# Tuning a helical minibinder against a Roseibium head-tail joining protein

The starting design was a 76-residue, three-helix minibinder that sat against a head-tail joining protein from an unclassified Roseibium, mainly through its second and third helices. All structures and binding outcomes here were computed, and none came from an experiment.

Target sequence: MRSDIAQKAIDAAFSKLGVDGFYQPETGDPVPCKVLFSSDDDEPLDFGGKSRPVGRESVLKLRAAEVTPSKERVITIAETGAIYTIKSLPILSGCARLVWKFKAVAS

Starting binder: SEKIEKLIKKIEKIIDKIEKTGEVDREQLVQLADKLIDVLESDEDELDDEIIEQLEKYYKKFEKFIDKYEKKKKSN

Here is the predicted structure of the unmutated complex.
């Protein structure tokens, strides 16, 4: 039951709320994928002090079934052409290993 | 654990805002989905039956909000 809920929630989130993107591997053709932008604003309410993001850094999530991302590769957002460079080592979120999570910077 | 409790509080805050305002926008749903995914993929030892029951209720609400958002989006 819990695995079914996680799978359904992940599928719904990416299919309904994700944006279309392309992951460019080191070699080969771009790989289509859904991109989910994660908010990292769960820091304390000192947001007005110094919590402003530096370098337009974003946290992205990708589905493991679609891509295997690597640091310093790029993801292009299909609708806008925006290019994000992966700046942290992608990790598989959770024990189900269904979702990659990493930091990226827009150029 | 403490991480899961923080995530649940955030999920509850987002759901509460949506239910009180009656409005659903994409950014709220993305935040809800993001936190829900984080909790659902937590270590199984950290999720007892009570938390699992809460998460099932949150997922059903999330499903309803998605349906509402999609209807609003198509009417635009």
């Amino acid at each position: 039951m819990r695995s079914d809920i996680a799978q359904k929630a992940i599928d719904a989130a990416f299919s309904k709320l994700g944006v279309d993107g392309f992951y460019q591997p080191e070699t080969g053709d771009p790989v289509p994928c859904k991109v989910l932008f994660s908010s990292d604003d769960d820091e304390p309410l000192d947001f007005g002090g110094k919590s402003r993001p530096v370098g337009r850094e974003s946290v992205l999530k990708l589905r493991a079934a679609e891509v295997t991302p690597s640091k310093e590769r790029v993801i292009t957002i299909a609708e806008t052409g925006a290019i994000y460079t992966i700046k942290s080592l992608p990790i598989l979120s959770g024990c189900a290993r269904l979702v990659w999570k990493f930091k990226a910077v827009a150029s | 654990s403490e991480k899961i409790e923080k995530l649940i509080k955030k999920i509850e805050k987002i759901i509460d805002k949506i239910e009180k305002t009656g409005e659903v926008d994409r950014e709220q749903l993305v935040q809800l989905a993001d936190k829900l995914i984080d909790v659902l993929e937590s270590d199984e030892d950290e999720l007892d039956d009570e938390i699992i029951e809460q998460l099932e209720k949150y997922y059903k609400k999330f499903e309803k909000f998605i349906d509402k958002y999609e209807k609003k989006k198509k009417s635009n």

Binder helices 2 and 3 lay along the target's N-terminal helix, covering I5, A6, A9, I10, A13 and L17. Helix 2 also reached the target's strands, where binder D34 and D38 formed salt bridges with target K61. The binder loop after helix 2 rested on target R2. Each candidate was built on, and compared with, the current lead, meaning the best design up to that point.

## 1. E41M/I66R

E41M/I66R was predicted to impair binding, so the starting design stayed. Binder M41 kept the glutamate's contact with target V99 and reached K101, but left I10. Binder I66 had packed against target K16, whereas arginine only grazed it. Placing a positive charge beside a lysine may have hurt, although the two mutations were not separated.

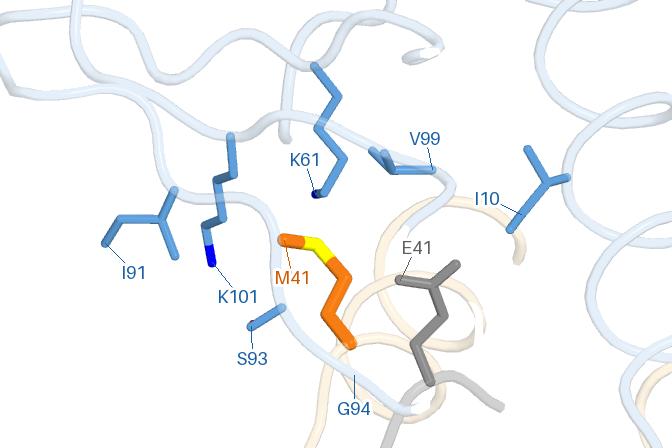
E41M near target I10, S93, V99 and K101, with the old side chain gray, the new one orange and target residues blue. Dashes in these pictures mark polar contacts in a single prediction; some don't hold up in repeat predictions, and the text doesn't count them.

## 2. R26M/L29F/Y59F

Computed binding went down sharply with R26M/L29F/Y59F. Binder M26 lost the arginine's hydrogen bond to the target L17 backbone and most of its packing, while F29 still touched that leucine. Binder F59 kept target A9 but let go of I5 and K8. The grip apparently loosened at both ends of the target helix, despite the more hydrophobic side chains.

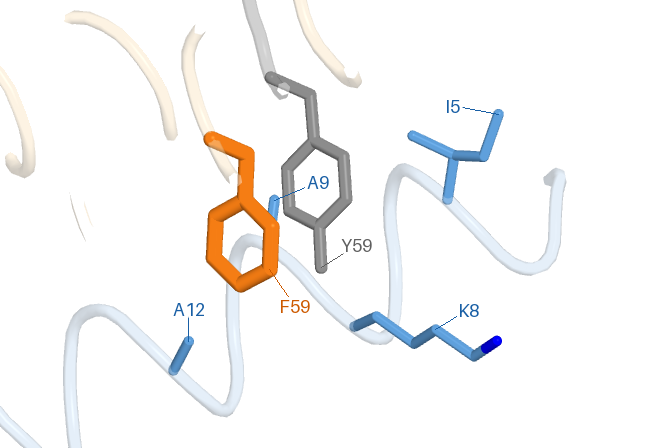
Y59F beside target I5, K8, A9 and A12.

## 3. L47Y

L47Y was predicted to improve binding and became the current lead. Tyrosine lay against target R2, as leucine had. Nearby, the backbones of binder L40 and S42 gained hydrogen bonds to that arginine, while binder E44 stopped packing against it. The ring may have helped position the arginine against the binder's main chain.

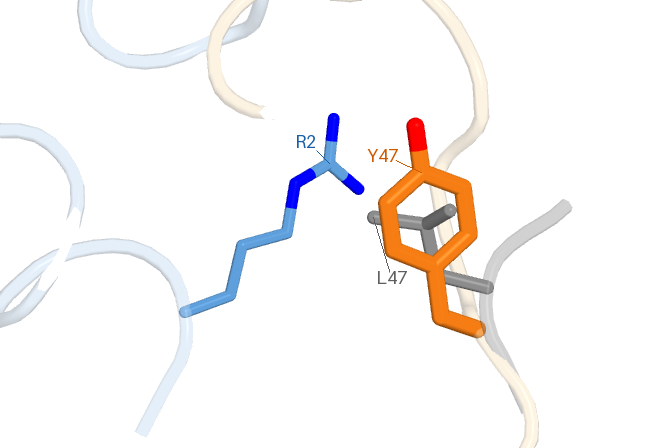
L47Y next to target R2.

## 4. Q31S/D43P

The Q31S/D43P candidate was a poorer predicted binder and was dropped. Binder position 31 only brushed target S39 with either side chain. In the binder loop, D43 had hydrogen-bonded to the target G94 backbone, and proline leaned on target C95 instead. The backbone hydrogen bond of binder E41 also moved from target G94 to C95, suggesting a local rearrangement.

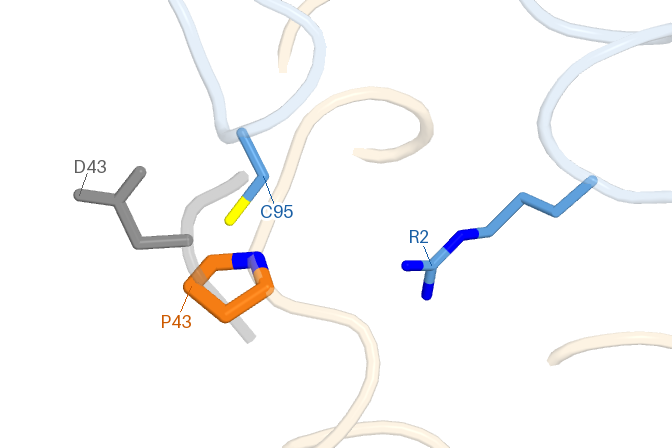
D43P near target R2 and C95, with the old binder laid onto the new pose.

## 5. R26N/I37R

R26N/I37R was computed to be strongly unfavorable. Binder N26 preserved the hydrogen bond to the target L17 backbone but not the packing. Binder R37 still touched target I10 and bonded to S93, but brought its positive charge close to target K61, which lost its salt bridge with binder D38. Repulsion was a plausible contributor.

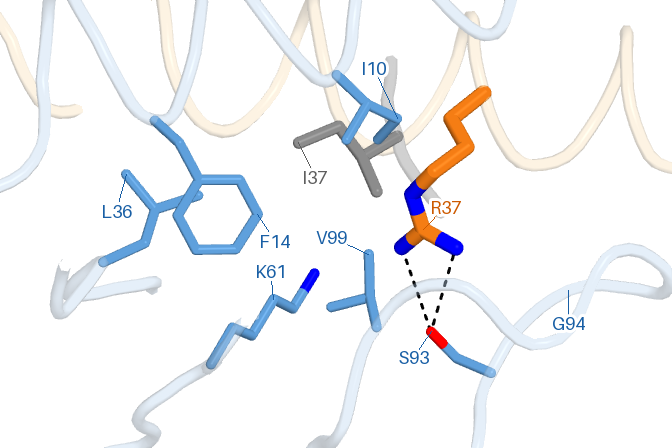
I37R among target I10, F14, K61, S93 and V99.

## 6. D34N

Computed binding went up with D34N, which was carried forward. The binder's aspartate had formed a salt bridge with target K61 and a hydrogen bond with S38. Asparagine hydrogen-bonded to target K61 and the F37 backbone, and nestled against L36 and S38. An amide can donate as well as accept hydrogen bonds, which probably suited this strand better than a carboxylate did.

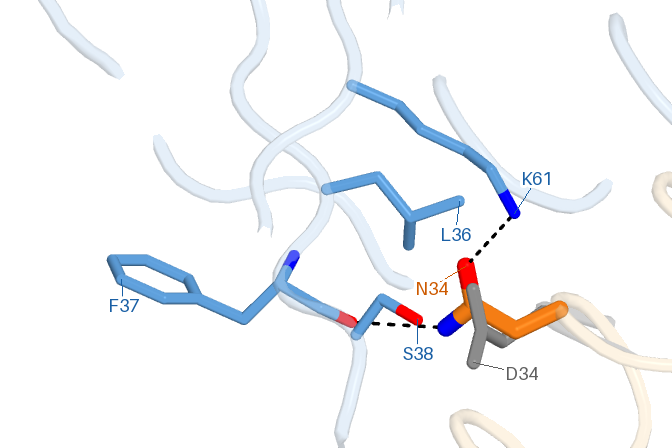
D34N with target L36, F37, S38 and K61.

## 7. K35L/I52F

K35L/I52F was predicted to be damaging. Binder K35 had only skimmed target D41, and leucine found no lasting partner. Binder F52 added target I5 to the existing R2 contact, and new hydrogen bonds appeared elsewhere. These contacts did not explain the decline, though removing a positive charge near an acidic target segment may have mattered.

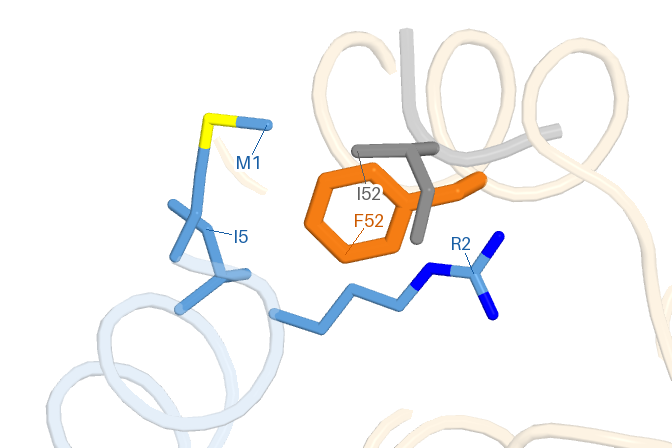
I52F beside target M1, R2 and I5.

## 8. L40F/E41M/I52F

L40F/E41M/I52F left computed binding about the same, so the current lead stayed. Binder F40 extended to target A9 but lost its backbone hydrogen bond to R2. Binder M41 traded target I10 for V99 and K101. Target R2 kept its contact with binder position 52 and gained a salt bridge to D49, but parted from Y47. Gains and losses seemingly cancelled.

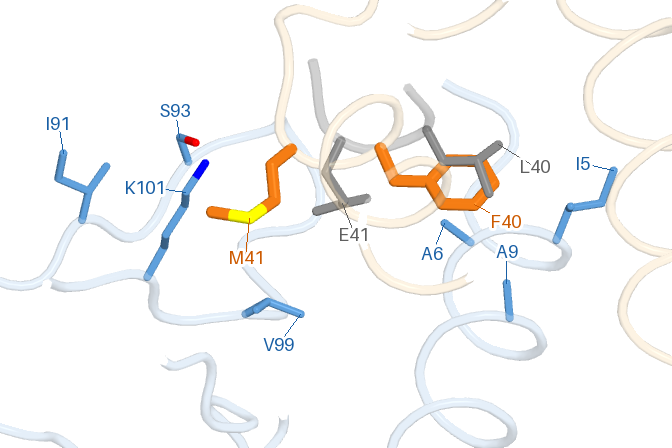
E41M and L40F near target I5, A6, A9, V99 and K101.

## 9. L40F/E41M/D43P

L40F/E41M/D43P was predicted to be tolerated, with no real gain, and was not kept. Binder F40 again covered target I5, A6 and A9, and binder M41 again settled on target V99 and K101. Binder position 43 had no stable contact before or after, so proline had no direct interaction to disrupt here.

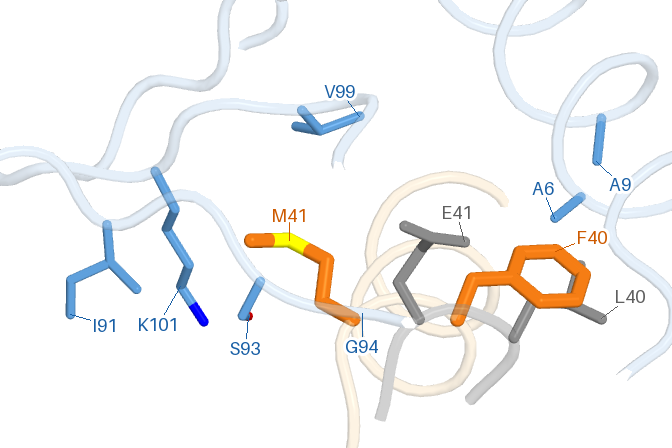
E41M and L40F with target A6, A9, S93, V99 and K101.

## 10. K35L/E41Q

With K35L/E41Q, computed binding went down. Binder L35 again lost the faint contact with target D41. Binder Q41 hydrogen-bonded to the backbones of target I91 and V99, but gave up the glutamate's contacts with I10 and G94. Binder I52 also came away from target R2. The new hydrogen bonds apparently fell short of covering these losses.

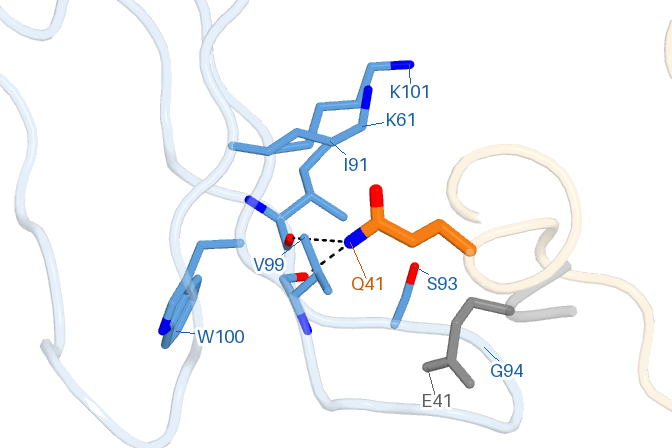
E41Q among target I91, S93, G94, V99 and K101.

## 11. D38N/S42E/Y69W

D38N/S42E/Y69W was predicted to be advantageous, and all three mutations entered the current lead. Binder N38 exchanged salt bridges with target K61 and K101 for hydrogen bonds to K61 and the target D42 backbone. Binder E42 lost the serine's backbone bond to target R2, while binder W69 reached target L17, where tyrosine had made no consistent contact.

The pose shifted too, pairing binder K35 with target D42. Removing a negative charge may have let helix 2 approach that acidic segment, but no single mutation could be credited.

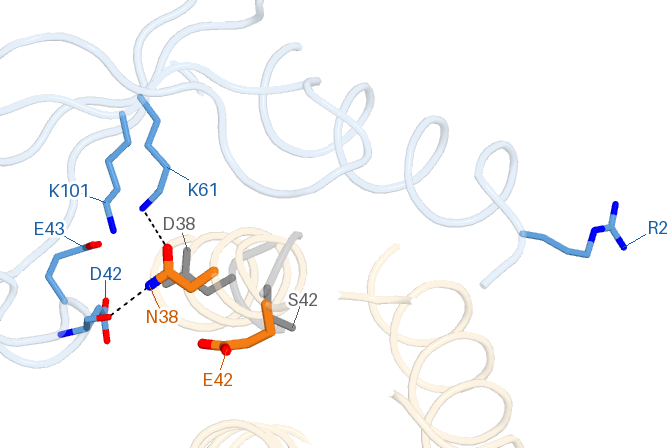
D38N and S42E with target R2, D42, E43, K61 and K101.

## 12. K35L/L40F/I52F

K35L/L40F/I52F gave a poorer predicted binder. Binder L35 still touched target D42 but could not replace the lysine's salt bridge. Binder F40 spread over target M1, I5, A6 and A9 while leaving I10, and binder F52 added target R2. The broader aromatic packing may not have made up for the lost charge pair.

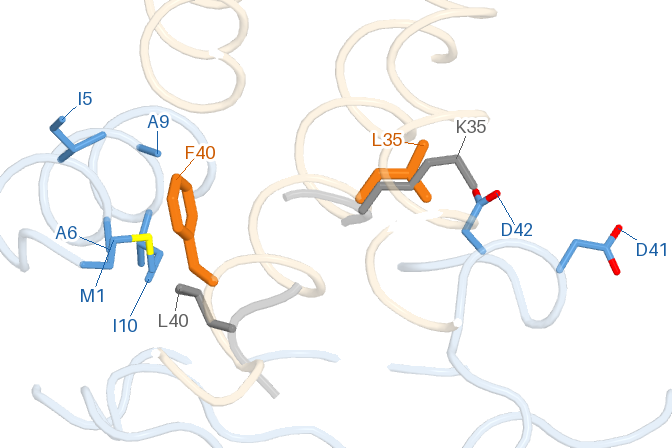
L40F and K35L near target M1, A6, A9, D41 and D42.

## 13. L40F

L40F alone was predicted to impair binding severely. The binder's leucine had sat on target A6 and I10, whereas the ring sat on I5, A6 and A9. Binder N38 lost its hydrogen bond to the target D42 backbone, and binder I37 lost contact with target K61. In this pose the extra bulk probably disturbed helix 2, although the earlier pose had accepted it alongside other mutations.

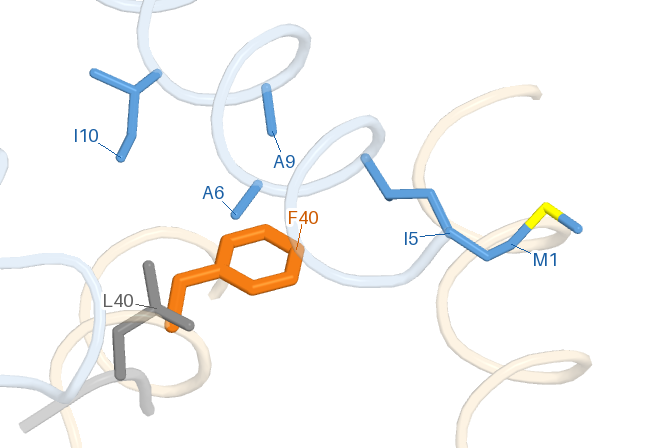
L40F against target M1, I5, A6, A9 and I10.

## 14. A33L/K60V

Computed binding went down steeply for A33L/K60V. Binder A33 had lightly touched target A13 and L17, and leucine pressed on A13. Binder V60 retained little of the lysine's packing on target I5. Binder N34 also lost its bond to target F37, and binder K35 its salt bridge to target D42. The larger residue at 33 may have wedged the surfaces apart, though it was not tested alone.

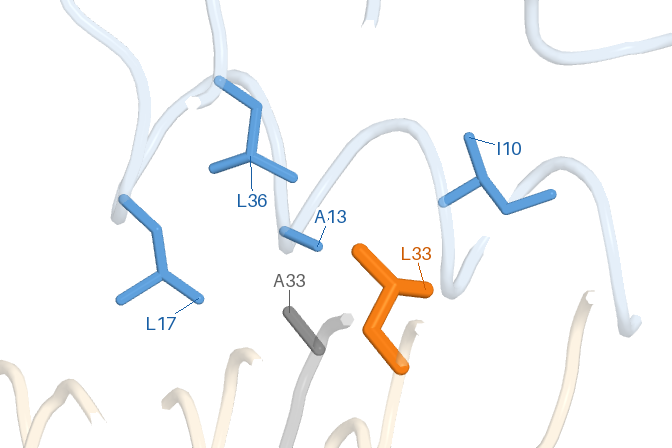
A33L among target I10, A13, L17 and L36.

## 15. Q31S/F62L

Q31S/F62L was computed to be favorable and became the current lead. Binder S31 hydrogen-bonded to target D42, which glutamine had scarcely reached, and binder K10 and K35 gained contacts with target D41. Binder L62 gave up most of the phenylalanine's packing on target A9, A13 and L17.

The binder seemed to trade hydrophobic contact for a closer fit to the acidic segment. Q31S had found no such partner in candidate 4, before the pose shifted, but neither candidate isolated it.

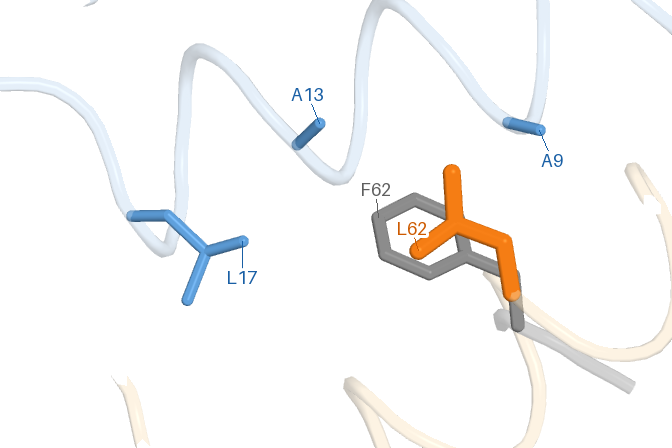
F62L beside target A9, A13 and L17.

## 16. L40F/E41M

The L40F/E41M pair was predicted to be damaging. Binder F40 packed against target M1, I5, A6 and A9, and the backbone hydrogen bond with target G94 passed from binder position 40 to 41. Methionine replaced a salt bridge to target K101 with packing. Binder K10 and K35 both lost contacts with target D41, again suggesting a cost away from the mutated sites.

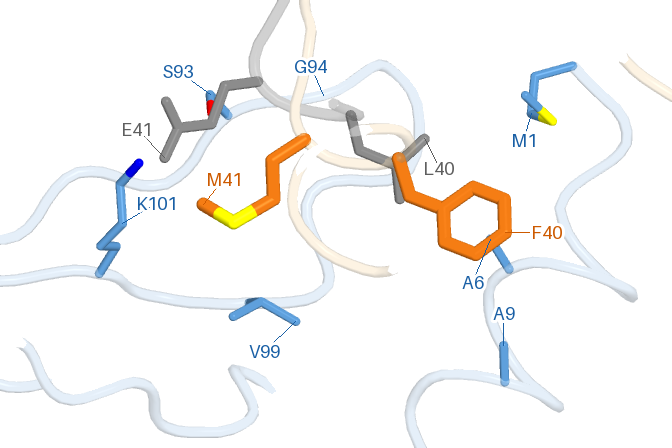
E41M and L40F near target M1, A6, A9, G94 and K101.

## 17. E41M

On its own, E41M was predicted to be tolerated, with binding essentially unchanged, and it was not adopted. The binder's glutamate had paired with target K101 but also sat near the negative target E43. Methionine removed both the attraction and the repulsion, and lay against target I91, V99 and K101. This even trade pointed to L40F as the likelier problem in candidate 16.

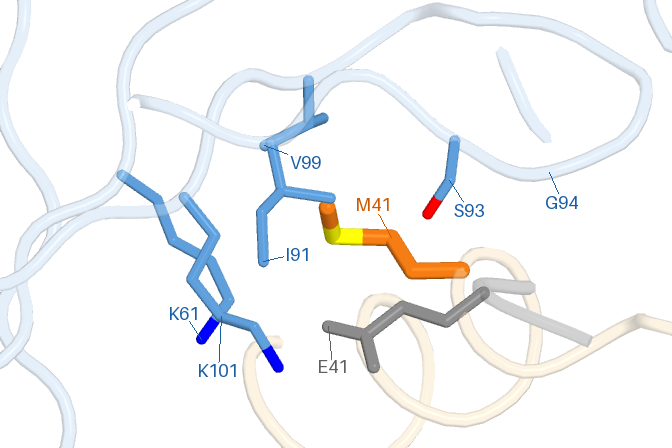
E41M among target I91, S93, V99 and K101.

## 18. K35L/L40F/I52F

On the current lead, K35L/L40F/I52F made a much poorer predicted binder. Binder K35 now had salt bridges to target D41 and D42, and leucine forfeited both. The phenylalanines packed around the target's N-terminus, but binder position 40 lost its backbone bond with target G94, and binder K10 its salt bridge to target D41. Greater reliance on the acidic segment may explain why the drop exceeded that in candidate 12.

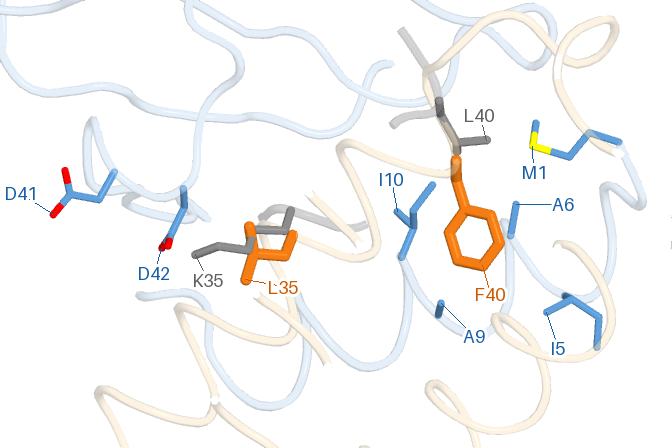
L40F and K35L with target M1, I5, A6, A9, D41 and D42.

## What the predictions favored

The best design was candidate 15, a far better predicted binder than the start, with a confidently modelled interface. It carried Q31S/D34N/D38N/S42E/L47Y/F62L/Y69W.

Final binder: SEKIEKLIKKIEKIIDKIEKTGEVDREQLVSLANKLINVLEEDEDEYDDEIIEQLEKYYKKLEKFIDKWEKKKKSN

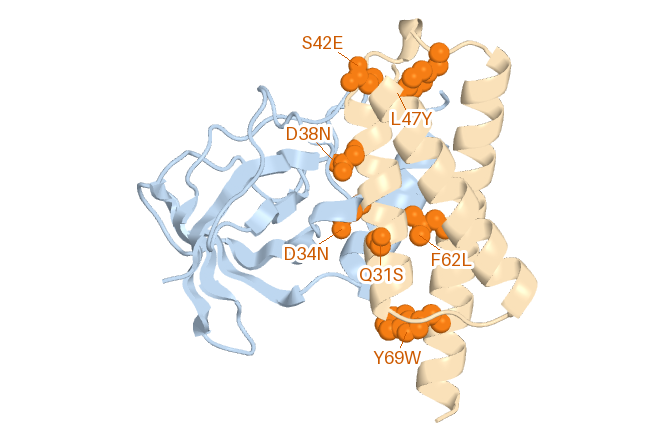
The whole final complex, with the target pale blue, the binder pale orange and side chains that differ from the start as orange spheres.

The predictions favored neutral hydrogen-bonding side chains facing target K61 and the stretch from F37 to E43: asparagine at binder positions 34 and 38, and serine at 31. Beside them, binder K10 and K35 supplied positive charge for target D41 and D42. Of the retained mutations, only D34N and L47Y, the latter beside target R2 when introduced, improved computed binding on their own. The others arrived in groups.

Along the target's N-terminal helix, the favored surface was largely hydrophobic. Binder L29, V30, I66 and W69 surrounded target L17, with R26 bonding to its backbone. Binder I37 and Y59 covered target I10, and binder I52 and L55 met target M1. At the edge, binder E63 and E70 paired with target K8 and K16. Binder position 41 accepted either glutamate or methionine.

The predictions argued most directly against phenylalanine at binder position 40 once the pose had shifted. With less certainty, since these mutations came in combinations, they also disfavored replacing binder K35 with leucine, removing R26, enlarging A33, or placing arginine at 37 or 66 beside a target lysine. Extra hydrophobic contact did not raise computed binding when it came at the expense of the polar network around helix 2.